The target was a ketoreductase (KR) domain-containing protein from Eurotiomycetidae.

Target sequence: MRFAVSGNAAFTGGAGMLALASARALLEHGLAGLALLDLPAALEKGDSAITTLRQDFPAAKIVTFPCDVTDAQGMNTIAQQVRDQLGSVNILCCFAGMVNCVAAEDLAIEQWRRVIDVNTTGSWIAAQAFGRYHPCHLFPER

Starting minibinder sequence: MSEDYRWKVAIIHPLKGRSIDEVVELILEIISRAQEEDASVLIVVLPDPDSEEARELLERFRSGFDVVRVESS

This is the structural model for those sequences.
Amino acid sequence: MRFAVSGNAAFTGGAGMLALASARALLEHGLAGLALLDLPAALEKGDSAITTLRQDFPAAKIVTFPCDVTDAQGMNTIAQQVRDQLGSVNILCCFAGMVNCVAAEDLAIEQWRRVIDVNTTGSWIAAQAFGRYHPCHLFPER
Amino acid sequence: MSEDYRWKVAIIHPLKGRSIDEVVELILEIISRAQEEDASVLIVVLPDPDSEEARELLERFRSGFDVVRVESS
């Protein structure tokens, strides 16, 4: 393989199609551990594909966490649980809030605001939670 | 402490004419290249990178990370 990947990853939106395809590729190239974070319904829908990943990569640690990316306190708790189970996280992929891009004009304003909130706020919340191995000012306010 | 500033950020828009396989290969390349520099990596997938909300998010990340912006160019 031209690429080598090491360490442990956490994925928000981890039960989605792009996330699972990315998970397979990272595992194929050497990823040791993987945490898939998604809403409970998404994890249920993706269970068969996640089971297949575990079967195909029996030496890897693959764990799932029910997670709402817009819940900052919940995300902080989950990030610590991921670190406890995997040891560290050096890769964070934020797939949450990926909806099929029907043109924005087809969405009601409230649906559009929810999509924006999941996508942008959820990525920020995950970045803060997983980047907090030590107290620091990763994201200065301005 | 200083290790937190070794996170690289990549912003990806998978819907701009890319197949899933192409986006996956791009993610893999970005992660592998960051690890050659001993950097942790954050990948953010945005459905609309041209939106004002996406630009605001990128500005937040630029203030705290070494941002590697990747889109369909």

Nothing here was measured experimentally; all structures and binding effects are computational predictions.

## Mutant 1: L57A/F61Y/F65R

In the binder's second helix, Leu57 lay against target Thr120 and Trp124, and Phe61 against Trp124 and Ala127; binder Phe65 had no lasting contact. The mutant scored below the parent sequence, here the starting design, and was dropped. The binder shifted, with Ala57 disengaged and Tyr61 moved to target Val102. Losing the hydrophobic cover on Trp124 was a likely cost.

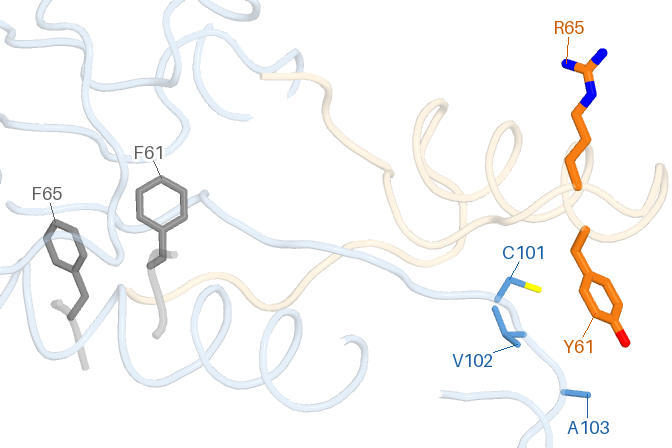
F61Y/F65R near target Cys101, Val102 and Ala103, with the old binder laid onto the new pose (old side chains gray, new orange, target residues blue). Only one of the repeated predictions is pictured each time, with dashes for its possible hydrogen bonds; the text goes by what most predictions agree on, which may be fewer bonds.

## Mutant 2: P14A/V24Y/Q35E/F65L

Binder Pro14 touched target Leu18 and Met98, Val24 touched target Ala21 and Ser22, and Gln35 hydrogen-bonded to the target's Ser6 backbone. Replacing them along with Phe65 gave a large predicted loss. Glu35 added a hydrogen bond to Ser6, but Ala14 lost contact and the pose changed. Tyr24 may have been too bulky to fit between the helices.

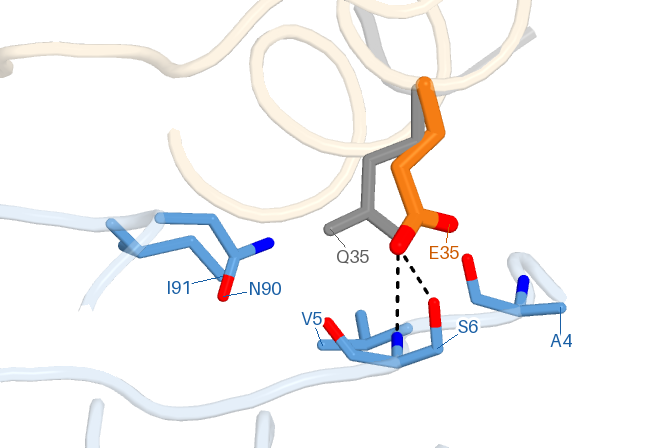
Q35E beside target Val5, Ser6 and Asn90.

## Mutant 3: M1A/S40D/E53R/L57R

Binder Ser40 rested on target Asn90, Glu53 on Ile116, and Leu57 on Thr120 and Trp124, while binder Met1 was free. This combination scored below the parent sequence. In the altered pose, Arg53 had no stable partner and Arg57 moved to target Asn100 and Cys101. Long, charged side chains probably suited the largely nonpolar target helix face poorly.

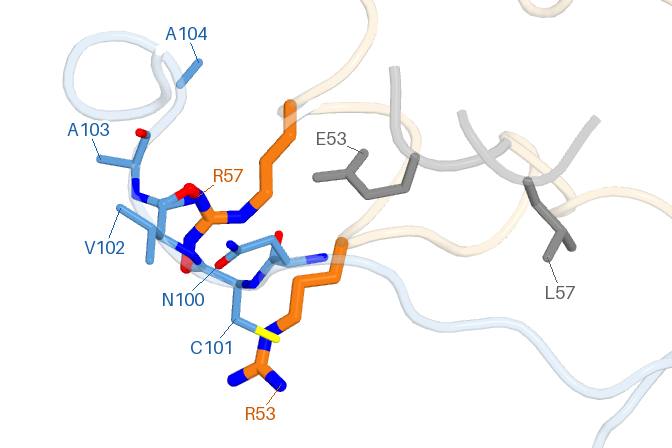
E53R/L57R near target Asn100, Cys101 and Val102, with the old binder laid onto the new pose.

## Mutant 4: L42V/P47A/R60Q/S63T

Leu42, on the binder's second strand, contacted target Leu92, and Pro47 in the following loop met target Asn119. Binder Arg60 lay on target Trp124, and Ser63 grazed target Pro140. The result was a predicted gain, and this mutant became the parent sequence.

Val42 reached target Ala127 as well as Leu92, Gln60 stayed on Trp124, and Thr63 hydrogen-bonded to target Tyr133. Ala47 touched target Met98 and made a backbone hydrogen bond to Asn119. Removing proline frees a backbone NH and may have let the loop settle, although no replacement was tested alone.

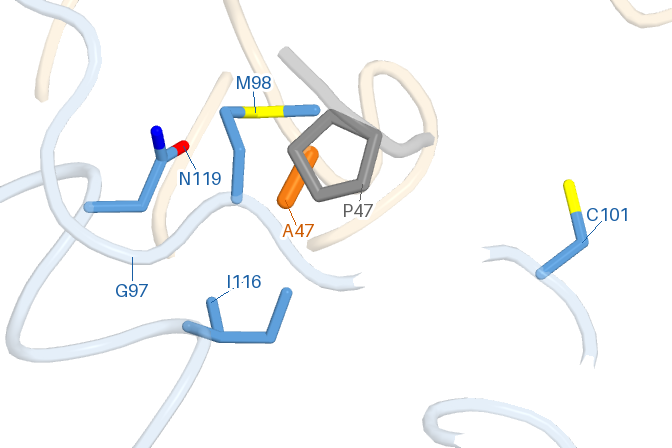
P47A beside target Gly97, Met98 and Asn119.

## Mutant 5: I43T/F61V/G64K

Binder Ile43 paired its backbone with target Leu92 and Cys94 and leaned on Cys93. Phe61 covered target Trp124 and Ala127, and Gly64 brushed target Tyr133 and His134. The mutant scored below the new parent sequence. Thr43 lost the strand pairing as the binder shifted, and Val61 kept only Trp124. Both sites probably needed more hydrophobic surface.

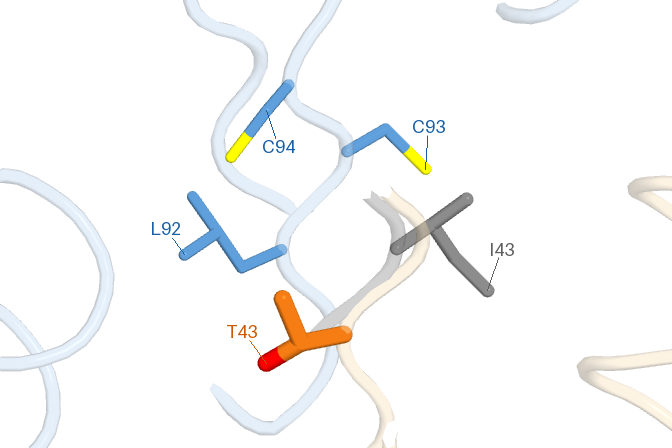
I43T against target Leu92, Cys93 and Cys94.

## Mutant 6: I20L/V42L/V45D/F61Y

Binder Ile20 touched target Met17, while Val42 and Phe61 shared target Ala127. Binder Val45 paired with target Cys94, lay against Phe95 and Met98, and hydrogen-bonded to Asn119. A large predicted loss followed. Leu20 gained contacts, but Leu42 lost Ala127 and Asp45 lost the Asn119 bond. Placing a carboxylate against phenylalanine and methionine was plausibly costly, since nonpolar neighbours cannot replace its lost water.

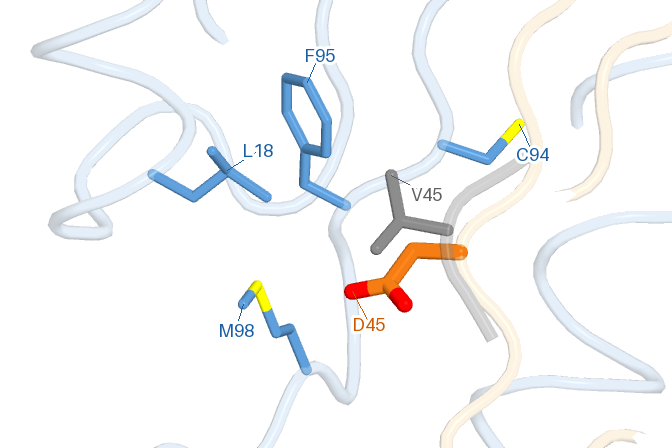
V45D among target Leu18, Cys94, Phe95 and Met98.

## Mutant 7: E3D/S32Q/V42L/Q60E

On the binder, Glu3 grazed target Arg132, Ser32 met target Phe3, Val42 bridged target Leu92 and Ala127, and Gln60 rested on target Trp124. The replacements scored below the parent sequence. Gln32 hydrogen-bonded to the Phe3 backbone, but binder Glu25, Leu28 and Glu29 all lost contact with that residue, perhaps because the longer side chain displaced it. Leu42 again missed Ala127.

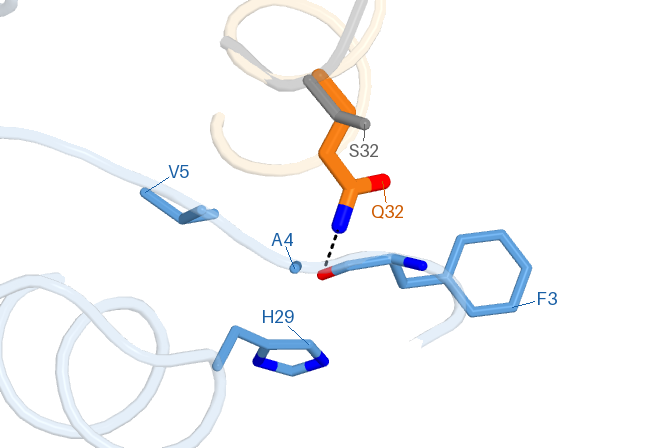
S32Q beside target Phe3, Ala4 and His29.

## Mutant 8: S2A/D4Y/V23Y/F65M

In this parent sequence, binder Phe65 nestled against target Trp124, Ala127 and Tyr133, and Val23 touched target Leu18; binder Ser2 and Asp4 made little or no contact. The outcome was a predicted loss. Met65 only brushed Ala127, and Tyr23 scarcely met Leu18 despite its size. Looser packing at either site could explain the result.

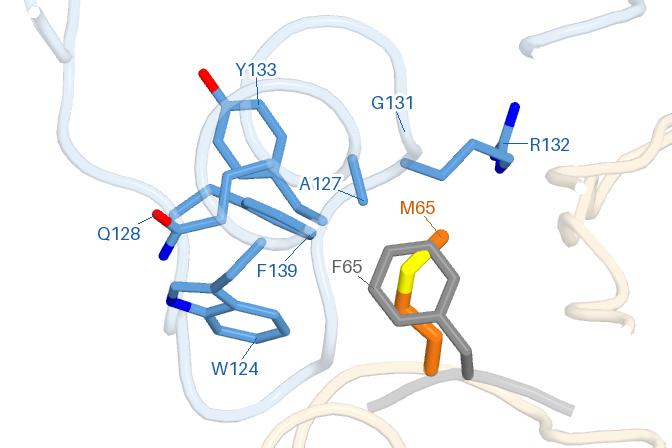
F65M near target Trp124, Ala127 and Tyr133.

## Mutant 9: Y5F/V23L/L57F/F61Y

Binder Tyr5 skimmed target His134, Val23 met target Leu18, and Leu57 and Phe61 shared target Trp124. This mutant scored below the parent sequence. Leu23 and Phe57 kept their partners, while Tyr61 hydrogen-bonded to the target's Ser123 backbone. Both Tyr61 and binder Val42 lost target Ala127, suggesting that the added bulk disturbed a close fit.

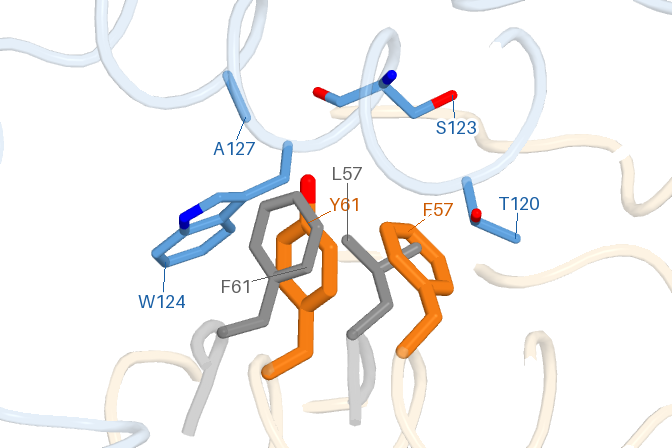
L57F/F61Y along target Thr120, Ser123, Trp124 and Ala127.

## Mutant 10: E3M/E25D/A47G/F61Y

Binder Glu25 formed a salt bridge with target Arg2 and touched Phe3. Ala47 engaged target Met98 and Asn119, Phe61 covered target Trp124 and Ala127, and binder Glu3 was peripheral. The mutant scored far below the parent sequence. Asp25 and Gly47 both disengaged, though Tyr61 kept its packing and bonded to the target's Ser123 backbone. Aspartate may have been too short, and glycine too flexible.

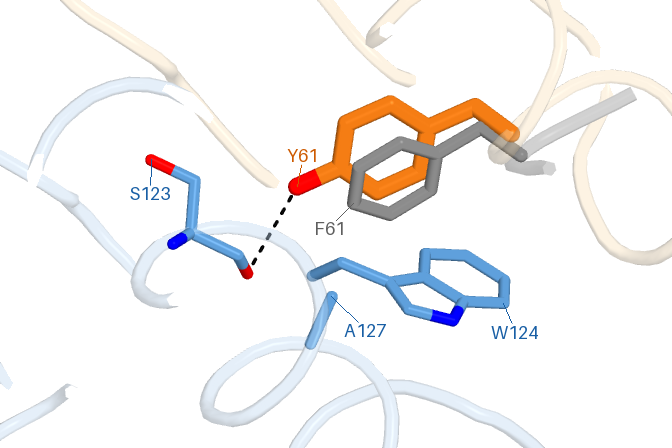
F61Y beside target Ser123, Trp124 and Ala127.

## Mutant 11: P14G/A47P/F65Y

Binder Pro14 and Ala47 both touched target Met98, with Ala47 also bonded to Asn119; Phe65 lay on target Trp124, Ala127 and Tyr133. Replacing them produced a predicted loss. Tyr65 held its place and added a hydrogen bond to the Ala127 backbone. However, Gly14 lost contact and Pro47 exchanged its partners for target Trp112, which probably outweighed that bond.

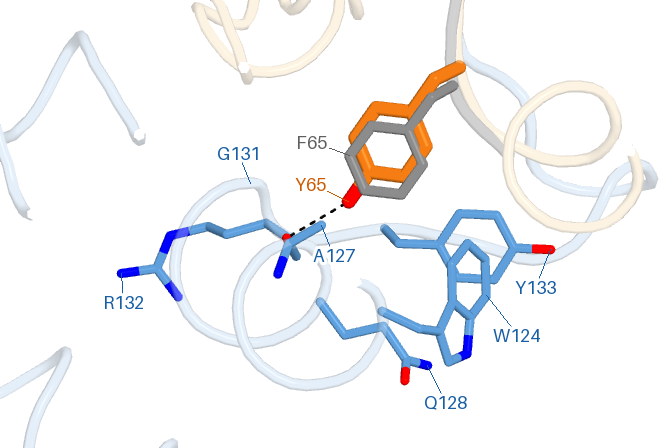
F65Y among target Trp124, Ala127 and Tyr133.

## Mutant 12: E3K/R6T/L46F/E53K

Binder Glu53 lay against target Ile116 and Thr120, whereas binder Glu3, Arg6 and Leu46 made only glancing contacts. The mutant scored below the parent sequence. Lys53 kept the packing and formed a salt bridge with target Asp117, Phe46 reached Thr120, and binder Lys3 and Thr6 were free. These contacts did not explain the loss.

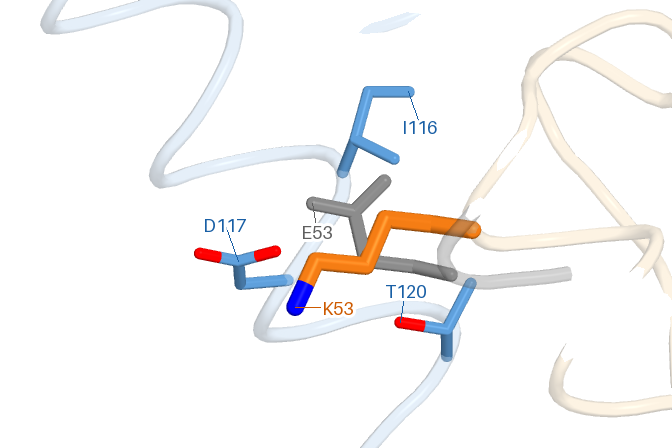
E53K beside target Ile116, Asp117 and Thr120.

## Mutant 13: I27N/Q35H/I43F/R62I

Binder Ile27 touched target Phe95, Gln35 hydrogen-bonded to target Ser6, and Ile43 paired with the target strand at Leu92 and Cys94; binder Arg62 had no regular partner. The predicted loss was large, and the binder could not be placed reliably, leaving its new contacts unknown. Polar Asn27 and bulky Phe43 might each have disrupted the hydrophobic centre of the interface.

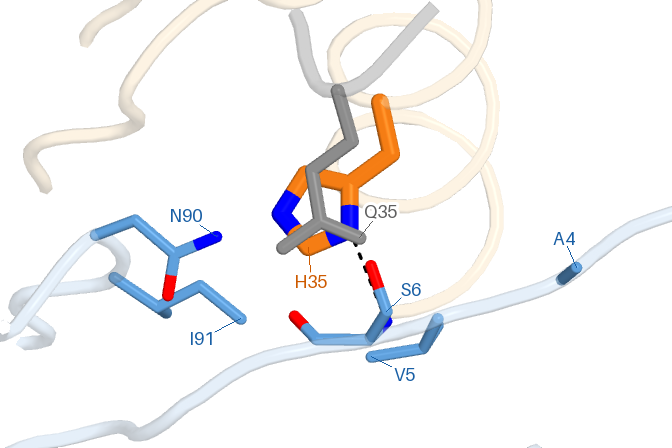
Q35H with target Val5, Ser6 and Asn90.

## Mutant 14: A47G/L57M/T63S

Binder Ala47 met target Met98 and Asn119, Leu57 spanned target Thr120 and Trp124, and Thr63 bonded to target Tyr133. Together the replacements scored below the parent sequence. Gly47 and Ser63 retained their hydrogen bonds, and Ser63 added one to target His137. Gly47 lost its packing and Met57 lost Trp124, so reduced nonpolar contact was the likelier cause.

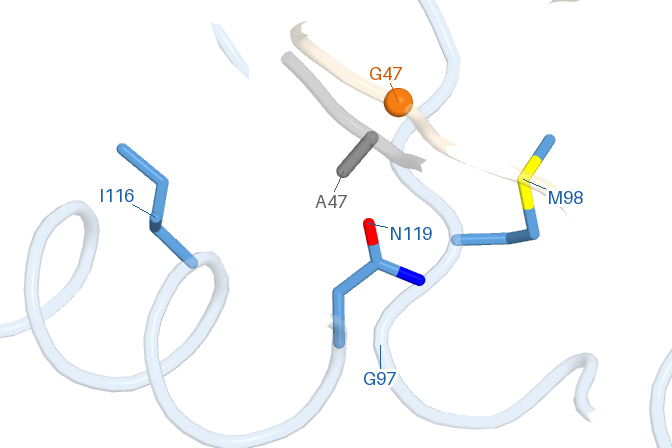
A47G near target Met98, Ile116 and Asn119.

## Mutant 15: E53Y/T63Y/G64Y

Tyrosines replaced binder Glu53, which touched target Ile116 and Thr120, Thr63, which bonded to target Tyr133, and the barely engaged Gly64. This brought a predicted loss. Tyr53 kept its partners, and Tyr64 spread over target Trp124, Tyr133, His137 and Pro140. That extra surface perhaps failed to offset losing the Tyr133 hydrogen bond and binder Val42's contact with target Ala127.

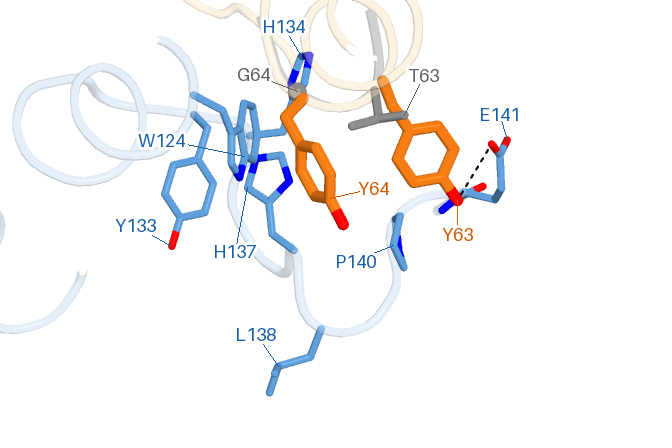
T63Y/G64Y near target Trp124, Tyr133, His137 and Pro140.

## Mutant 16: Q35N/V41L/D48Q/F65L

Binder Gln35 bonded to both backbone and side chain of target Ser6, and Val41 paired with target Asn90 and Leu92. Asp48 grazed target Trp112 and Ile116, and Phe65 covered the patch around target Ala127. The mutant scored below the parent sequence. Asn35 kept only the backbone bond, while Gln48 and Leu65 disengaged. Binder Val42 took over the pairing with Asn90 from position 41, suggesting that the strand had slipped.

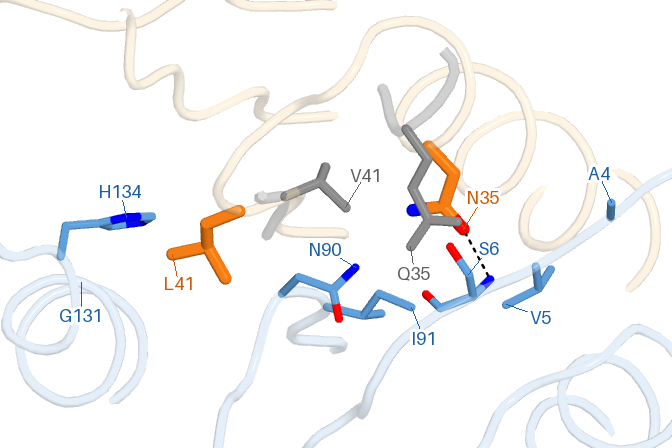
Q35N/V41L beside target Ser6, Asn90 and Ile91.

## Mutant 17: S19T/I43V/E53S

Binder Ser19 had no steady partner, Ile43 sat on target Cys93 within the strand pairing, and Glu53 touched target Ile116 and Thr120. The mutant scored above the parent sequence and replaced it.

Thr19 remained free, Val43 preserved the strand contacts, and Ser53 hydrogen-bonded to target Asp117 while still touching Thr120. Binder Trp7 also reached target Ile91. Removing a negative charge near Asp117 may have helped, as may a smaller but still nonpolar strand residue; their contributions were not separated.

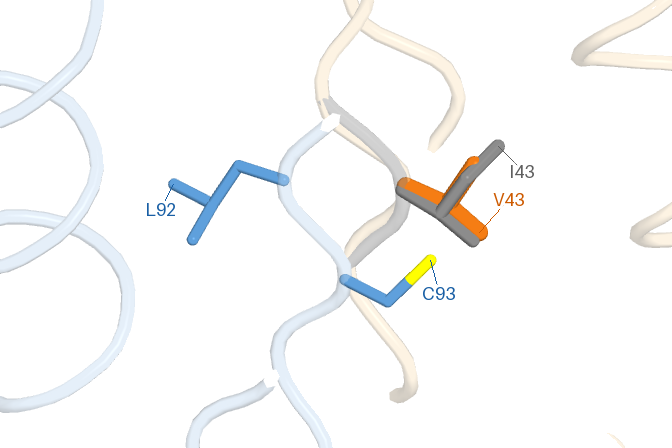
I43V against target Leu92 and Cys93.

## Mutant 18: W7Y/L28N/Q35L/V45H

Binder Trp7 contacted target Val89, Asn90, Ile91, Phe130 and Gly131, and Leu28 sat among target Phe3, Ala25, Leu26 and His29. Gln35 bonded to target Ser6, and Val45 paired with target Cys94. This mutant scored far below the updated parent sequence.

Tyr7 retained only Gly131, Leu35 lost the Ser6 bonds, and His45 left Cys94 as the strand pairing rearranged. Asn28 and His45 made new hydrogen bonds, which apparently could not compensate for the lost packing and pairing.

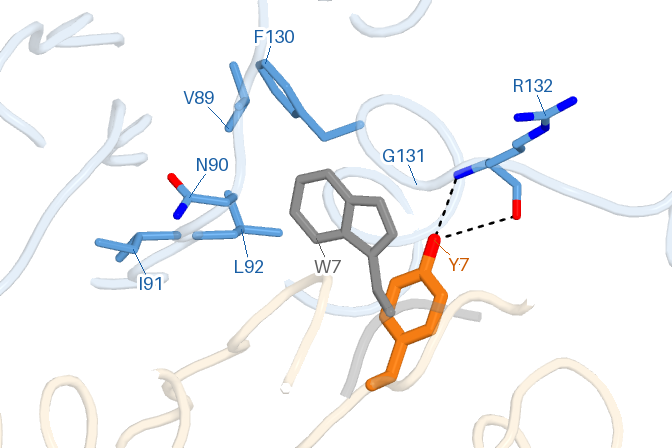
W7Y among target Val89, Asn90, Phe130 and Gly131.

## Mutant 19: D38G/V44I/L46F

Binder Val44 touched target Ser123, Leu46 skimmed target Met98, Asn119 and Thr120, and binder Asp38 was free. The replacements gave a large predicted loss and were dropped. Ile44 now paired with target Leu92 and Cys94, previously the role of binder Val43, and Phe46 lay against target Leu18, Phe95 and Met98. The strand seemed to have slid by one residue, pulling binder Trp7 off target Val89, Asn90 and Ile91.

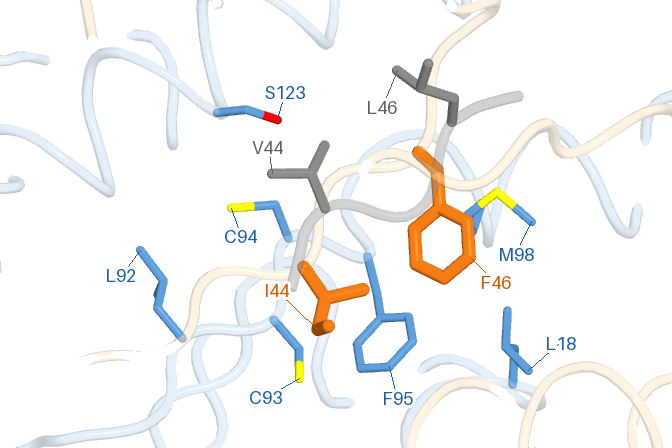
V44I/L46F near target Leu18, Leu92, Cys94 and Phe95.

## The resulting design

Mutant 17 was the best overall, carrying L42V/P47A/R60Q/S63T and S19T/I43V/E53S. It scored far above the starting design, with a confidently predicted interface.

Final sequence: MSEDYRWKVAIIHPLKGRTIDEVVELILEIISRAQEEDASVVVVVLADPDSESARELLEQFRTGFDVVRVESS

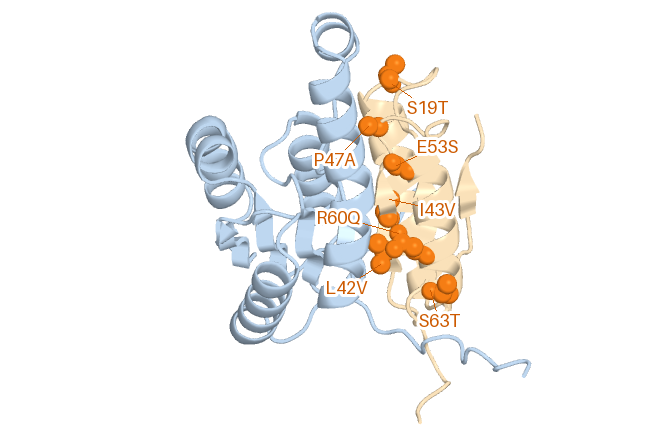
The final complex, with the target pale blue, the binder pale orange and side chains that differ from the start as orange spheres.

## What the target wanted from a binder

The predictions favored a binder strand, residues 41 to 45, paired with target Asn90, Leu92 and Cys94. It ended as all valine, a compact, nonpolar residue suited to strands. Mutants with larger or polar residues there scored lower, often with altered pairing. Just beyond it, Ala47 was favored over proline or glycine beside target Asn119.

Hydrophobic side chains carried both flanks. On one, binder Ile20, Val23, Val24, Ile27, Leu28 and Ile31 covered the target helix from Met17 to His29 and nearby Phe3, Ile91 and Phe95. On the other, binder Leu57, Phe61 and Phe65 gathered around target Trp124, and Trp7 lay by target Phe130. Polar residues suited the edges, with binder Gln35 at target Ser6 and Ser53 at target Asp117.

Because replacements always came in groups, these preferences remain inferences. The predictions favored avoiding charge on nonpolar patches, tyrosine at binder position 61, extra bulk along the strand, and new hydrogen bonds that came at the expense of existing packing.